Interviewer: What surface of the target does this binder cover?

Designer: A helix and nearby loops on a Bradyrhizobium response regulator, where hydrophobic side chains lie among acidic ones. Every structure and outcome here is a model's prediction, untested by experiment.

Interviewer: The target sequence is: MTLSIFLVEDEAVIRMMIADMVESLGHQIAAEAGDIDPALELARSAAFDFAIIDMNLHGLMSFPIADAIAARHIPFIFASGYDSARAADRHQKVLVLQKPFTIDRLQSAIHEAVQAQRN

The starting minibinder, 76 residues long, is: ESKKEIIKEFFAEDDELYEKASKDPELRPVLDEIVDLLIILKKSKKPKYLDRKEYREAYYKIWMLLDLFKELAAKQ

Predicted structure:
């Protein structure tokens, strides 16, 4: 099934590479953001079926973005660097995909997150 | 020439960091390798599947080099 994916990642090279992986998996990028404020605006208003949210954006936690997406009942995953801060208690059940990740790991994480939301 | 285009596209917001890195004997080789790989990827057709070995290895290597670059730059 083709998903329309919102991608939040502050590093331009990494954002391009994740978007290419998403497209290679047969999904589409609905929107992209590299900073908290544009990401919040899109999280509240843009049309998408799934989201991949970097946990740390320019040194700030992305939990407000995740809150906005969760309030819309849209499934999502976090992407996280090696020594990332812990997910907030309200997001403890959200799957965290450790960077760097392979396209196979991304595929599995998307599948698991979609399945968990529907059950 | 292609190098300058890649730097402008992906590193424009940190011109000062790029200039310092280009003169640093630890950072310069890492930056050069990242740019070389990006040149190759940009000139290729967009792959339909990143499970092809050559693209998977190039993307993973760029990712690891970016992490190394930031780690080395932060130690200054």
């Amino acid at each position: 099934m083709t998903l329309s994916i919102f991608l939040v990642e502050d590093e331009a090279v990494i954002r391009m590479m994740i978007a290419d992986m998403v497209e290679s998996l047969g999904h589409q990028i609905a929107a992209e953001a590299g900073d908290i404020d544009p990401a919040l605006e899109l999280a509240r208003s843009a049309a998408f079926d799934f989201a991949i949210i970097d946990m740390n954006l320019h040194g700030l936690m992305s939990f407000p973005i995740a809150d906005a997406i969760a309030a819309r009942h849209i499934p999502f995953i976090f992407a996280s660097g090696y020594d990332s801060a812990r997910a907030a208690d309200r997001h403890q059940k959200v799957l965290v995909l450790q960077k760097p990740f392979t396209i196979d790991r991304l595929q599995s994480a998307i599948h698991e997150a979609v399945q968990a939301q529907r059950n | 020439e292609s190098k300058k285009e890649i730097i402008k596209e992906f590193f424009a917001e940190d011109d000062e960091l790029y200039e310092k890195a280009s003169k640093d004997p630890e950072l310069r080789p890492v930056l050069d390798e990242i740019v070389d790989l990006l040149i190759i990827l940009k000139k290729s057709k967009k792959p339909k599947y990143l499970d092809r070995k050559e693209y998977r290895e190039a993307y993973y290597k760029i990712w690891m080099l970016l992490d190394l670059f930031k780690e080395l730059a932060a130690k200054q």

Each step is compared with the reference, the best design so far. The first makes two binder substitutions, K45R and Y59R. K45 has no steady contact, while Y59 lies against target M17 and hydrogen-bonds to D20. Does the pair hurt or help?

Designer: It is predicted to help, and becomes the reference. R45 reaches target M16 and forms a salt bridge with D20, while R59 rests on M17 and M21. Added positive charge plausibly suits this acidic surface, though neither substitution can be credited alone.

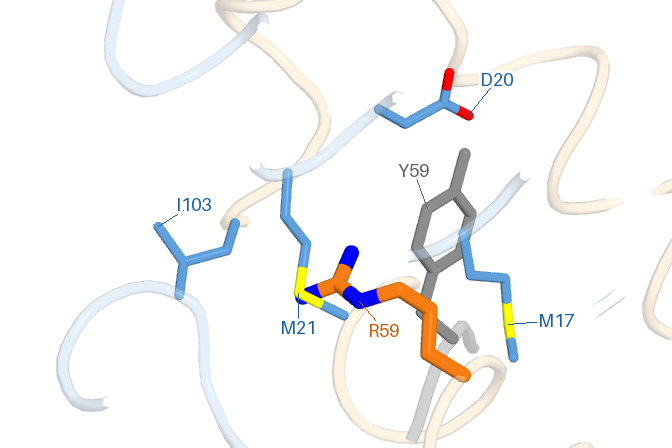
Y59R beside target M17, D20, M21 and I103, with the old side chain gray, the new one orange and target residues blue. Dashes in these pictures mark polar contacts in a single prediction; the text follows the consensus of the predictions, so the two can differ.

Interviewer: Y60L replaces a tyrosine that touches target P100 and T102 and hydrogen-bonds to the T102 backbone. How is the favourability of binding affected?

Designer: It is essentially unaffected in the prediction, so Y60 stays. Leucine only grazes P100, suggesting that those contacts contribute little.

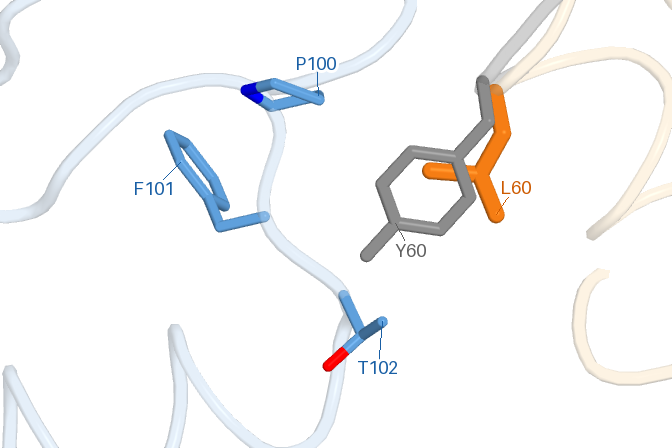
Y60L with target P100, F101 and T102.

Interviewer: R45F and R59S replace the arginines contacting target M16 and D20, and M17 and M21, respectively. Is that likely to strengthen binding?

Designer: No, predicted binding is far weaker, with no reliable bound arrangement. Losing two positive charges and the D20 salt bridge may explain it.

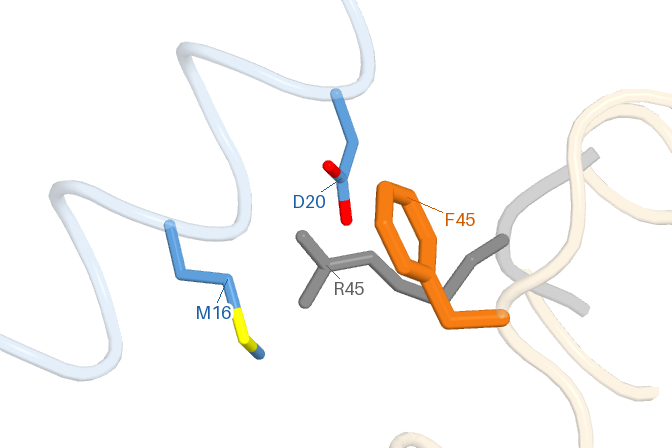
R45F with target M16 and D20.

Interviewer: Binder L38 sits against target V13. Does L38R make the binder stickier?

Designer: No, much less sticky in the model, which cannot place it with confidence. A charged group probably fits poorly against that hydrophobic valine.

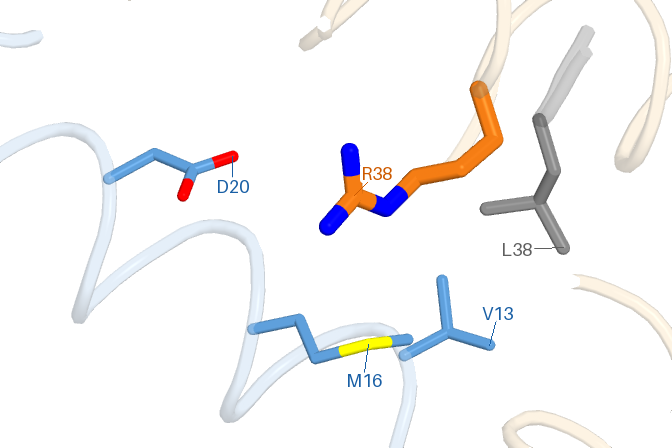
L38R with target V13, M16 and D20.

Interviewer: Now F11M, R45H, R59Y and K70L together. On the target, F11 touches V13, R45 contacts M16 and D20, R59 meets M17 and M21, and K70 pairs with E11. Is binding preserved, improved or reduced?

Designer: Greatly reduced, by prediction, and the docking becomes uncertain. Giving up the salt bridges to D20 and E11 is a plausible cause, but the four effects cannot be separated.

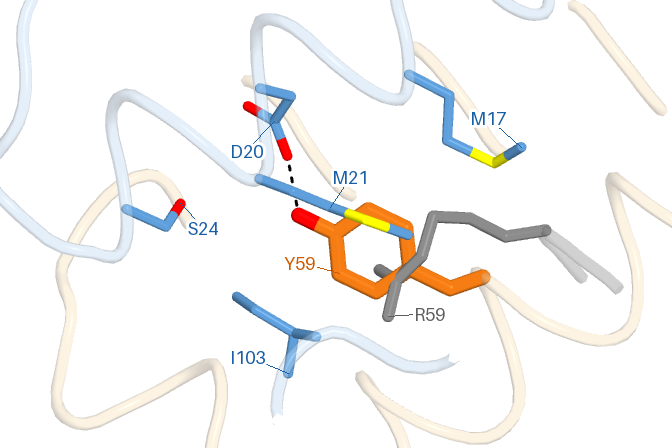
R59Y with target M17, D20, M21, S24 and I103.

Interviewer: F10, on the binder's first helix, covers target A12, V13 and M16. Explain what F10L does.

Designer: It impairs predicted binding and leaves no dependable pose. In this reference, the smaller leucine may not fill the ring's space.

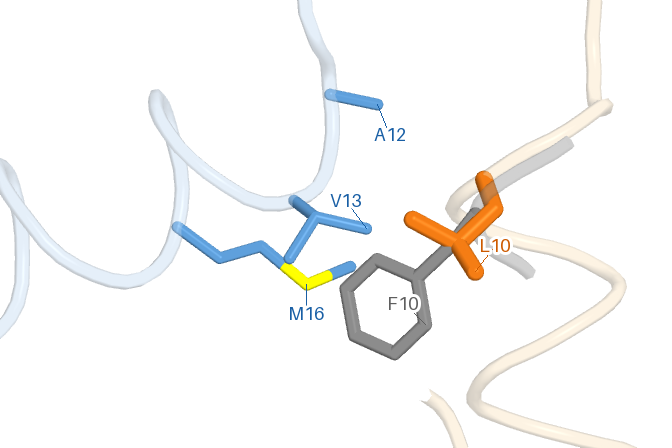
F10L with target A12, V13 and M16.

Interviewer: Take L38M, I62V, M64F and L66V. L38 touches target V13, I62 touches M17, and L66 touches V13 and I14, while M64 has no lasting contact. Do they hurt or help?

Designer: Neither, the model says, so the reference stands. M38 extends to M16 and M17, both valines retain the old partners, and F64 stays uninvolved, while binder F10 loses A12 and M16. This patch seems to tolerate some hydrophobic exchanges.

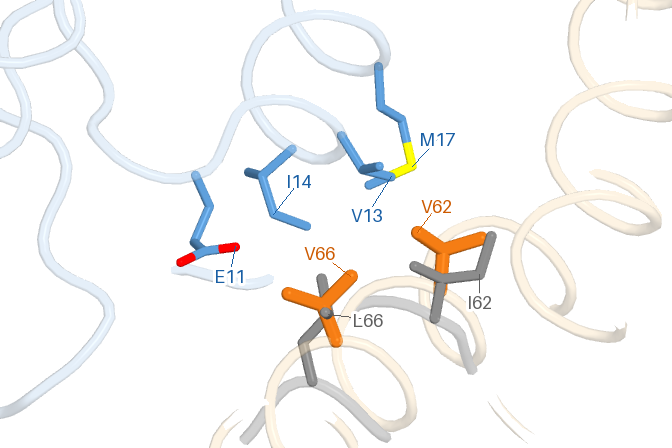
L66V and I62V with target E11, V13, I14 and M17.

Interviewer: Next come L41Q, L50I, Y60H and I62V. L41 and I62 both meet target M17, L50 meets D20, S24 and I103, and Y60 meets P100 and T102. What happens to the favourability of binding?

Designer: Its predicted value falls sharply, and no convincing complex emerges. I62V was tolerated in another combination, so polar glutamine beside M17 or altered branching at position 50 are likelier suspects, though unproven.

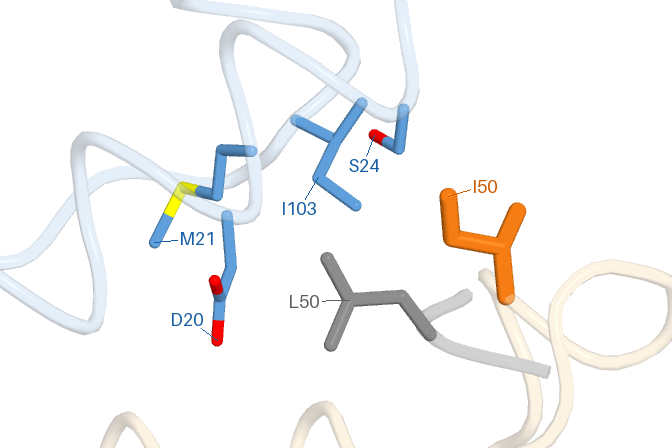
L50I with target D20, M21, S24 and I103, the variant laid onto the earlier design's pose.

Interviewer: Binder W63 spans target I14, M17, M21, P100 and F101. Is W63V likely to strengthen binding?

Designer: No, it is expected to weaken it greatly, and the model finds no trustworthy placement. Valine is presumably too small to connect the target's helix and loop as the broad tryptophan ring does.

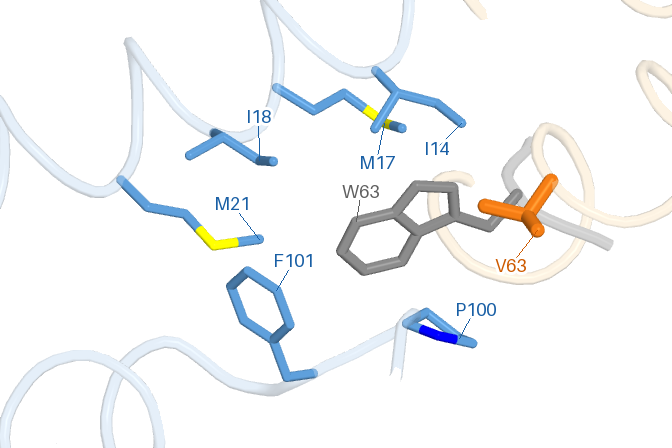
W63V with target I14, M17, I18, M21, P100 and F101.

Interviewer: Binder E9 makes no consistent contact. Does E9R make the design stickier?

Designer: Yes, stickier by prediction, and it becomes the reference. The binder shifts, bringing R9, I6 and L38 onto target M16 and I34 onto V13, while F10 leaves A12 and M16. Arginine's long chain can lie along methionine, and reversing the charge probably suits the acidic surroundings.

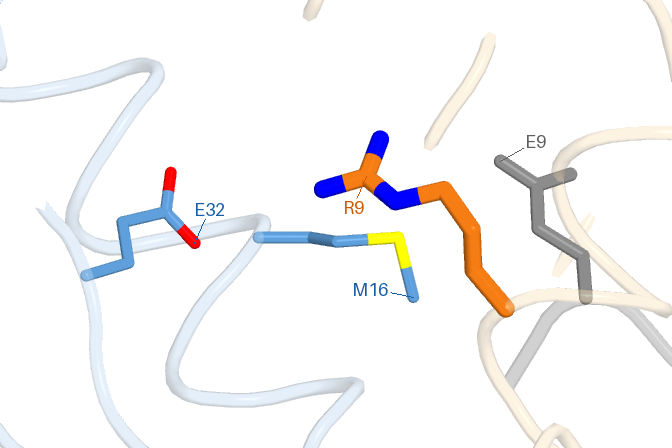
E9R with target M16 and E32.

Interviewer: Consider L41V, R45F, K46M and K70R. L41 touches target M17, R45 now bridges to D20 and E23, K46 has no steady partner, and K70 pairs with E11. Is binding preserved, improved or reduced?

Designer: Heavily reduced in the prediction, with no secure pose. Phenylalanine cannot replace R45's salt bridges, which may matter, although three other changes accompany it.

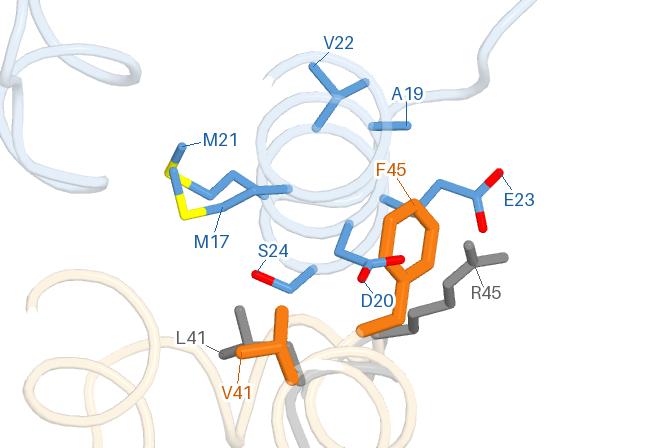
R45F and L41V with target M17, D20, M21, E23 and S24, the variant laid onto the earlier design's pose.

Interviewer: Binder I6 rests on target M16. What does I6Y do?

Designer: It leaves predicted binding about unchanged, so I6 remains. Tyrosine only brushes M16, and its extra bulk apparently adds nothing.

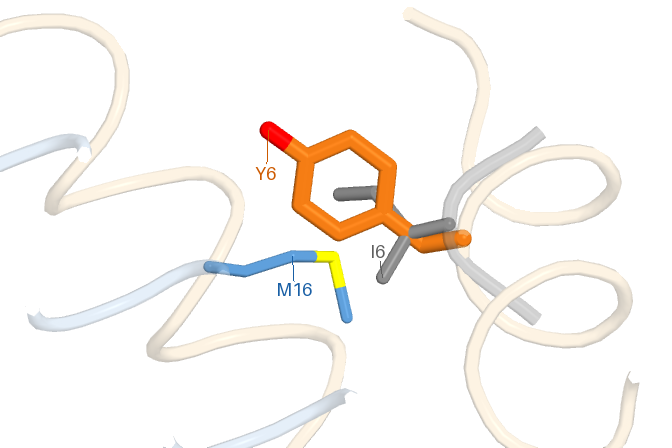
I6Y with target M16.

Interviewer: What about R9K, K42M, L50F and D51P? R9 lies on target M16, K42 skims D20, L50 now has no stable contact, and D51 sits near the like-charged D104. Hurt or help?

Designer: They are predicted to hurt. The pose moves, and although M42, F10 and R45 gain target M16, positions 6, 9 and 38 lose it. F50 finds no partner and P51 just grazes S24. Undoing the arrangement that came with R9 may be the cost.

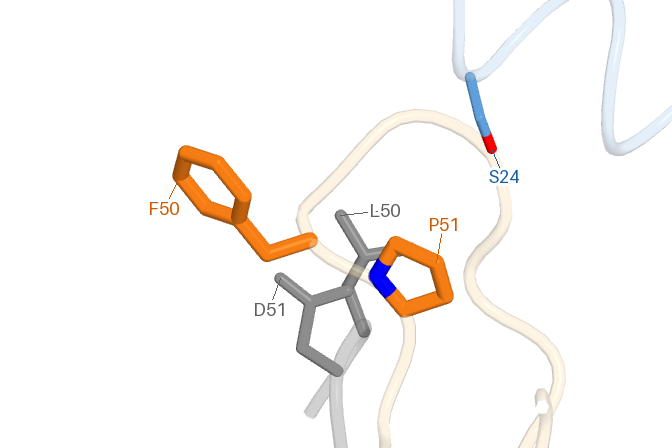
D51P and L50F with target S24, the old binder laid onto the new pose.

Interviewer: F10L comes up again, with F10 now touching only target V13. How is the favourability of binding affected?

Designer: It goes up in the model, giving a new reference. L10 contacts target A12, V13 and M16, and binder E13 gains a salt bridge to R15, though I6 leaves M16. The same substitution was unfavourable before E9R, so the shifted pose probably suits the smaller side chain.

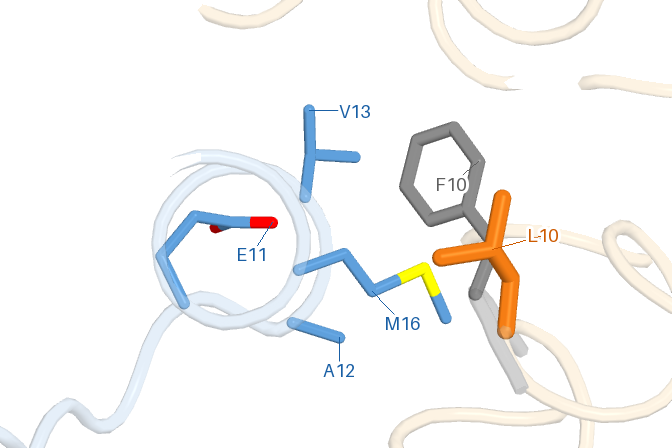
F10L with target E11, A12, V13 and M16.

Interviewer: Then F11Y, D15K, Y55R and R59Y. The first three replace residues without steady contacts, while R59 touches target M17, M21 and I103. Are they likely to strengthen binding?

Designer: Yes, the predicted gain is large, and all four enter the reference. R55 forms a salt bridge with target D20 and a hydrogen bond to S24. Y59 keeps the arginine's contacts and hydrogen-bonds to D20, while Y11 and K15 remain uninvolved. Binder R9 and R52 also gain bridges to E32 and D104. Perhaps R55 supplies the charge while tyrosine packs, but the credit belongs to the group.

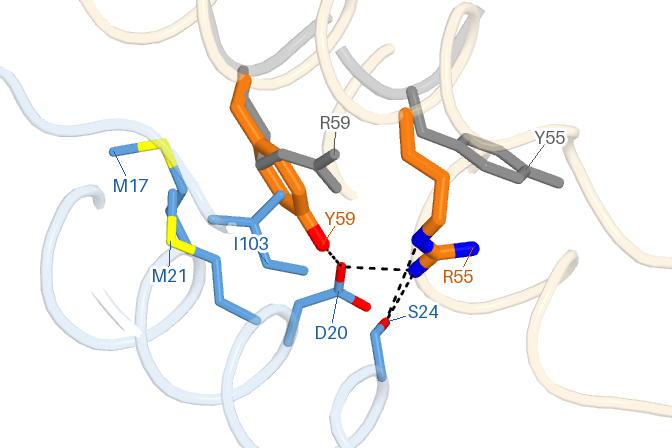
R59Y and Y55R with target M17, D20, M21, S24 and I103.

Interviewer: Binder I6 is back against target M16. Does I6V make the design stickier?

Designer: No, it is modelled as less sticky. Valine scarcely reaches M16, and binder E13 loses A12. Tyrosine's contact was also faint, without penalty in an earlier reference, so reach alone may not explain this.

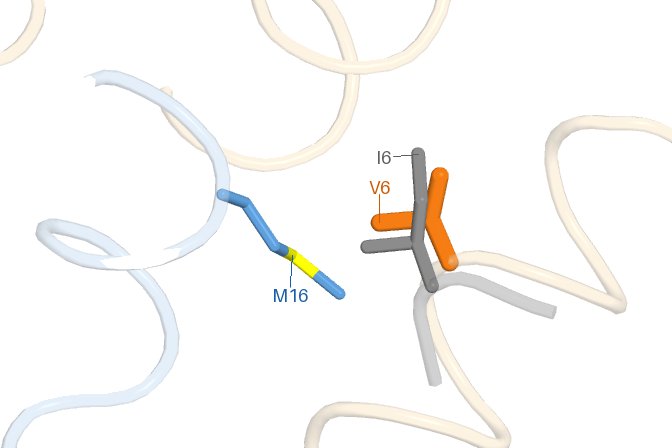
I6V with target M16.

Interviewer: K53E and A58K change two residues on the binder's fourth helix, neither in steady contact. Is binding preserved, improved or reduced?

Designer: Preserved, according to the prediction, and the reference stays. Neither new side chain engages the target, which likely explains the indifference.

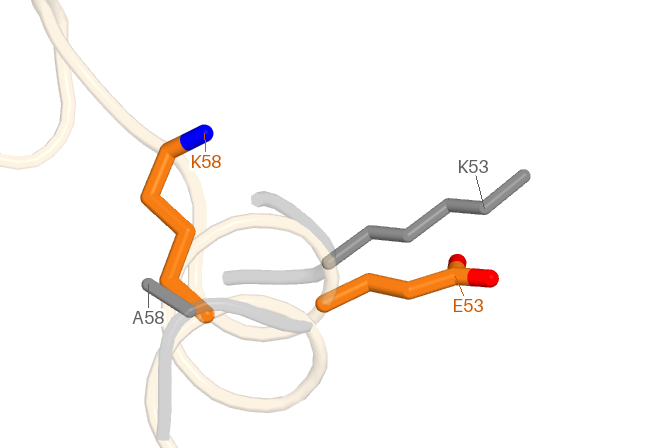
K53E and A58K, with no target residue close enough to be drawn.

Interviewer: Which design is best overall?

Designer: The one carrying E9R, F10L, F11Y, D15K, K45R and Y55R, with position 59 back to tyrosine. It is predicted to bind far better than the start, with a confidently modelled interface.

Its sequence is: ESKKEIIKRLYAEDKELYEKASKDPELRPVLDEIVDLLIILKKSRKPKYLDRKERREAYYKIWMLLDLFKELAAKQ

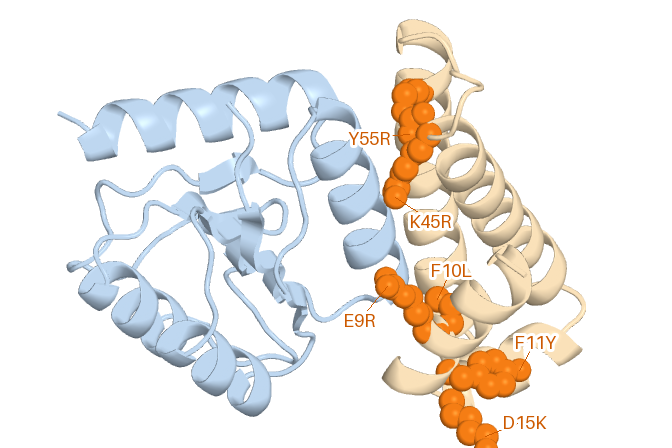
The whole final complex, with the target pale blue, the binder pale orange and side chains that differ from the start as orange spheres.

Interviewer: So what does this target want from a binder?

Designer: The predictions favor a hydrophobic centre ringed by positive charge. Binder W63 supplies a large ring between target I14, M17 and the P100 loop, and Y59 combines packing with a hydrogen bond to D20. I6, L10, I34, L38, I62 and L66 provide nonpolar cover for target V13, I14, M16 and M17, with the preferred size at position 10 depending on the pose.

Around them, binder R9 pairs with target E32, R45 with D20 and E23, R55 with D20, R52 and R56 with D104, and K70 with E11. The predictions argue against shrinking W63 or I6, putting arginine at position 38, and combinations that remove R45 or the charge at position 70.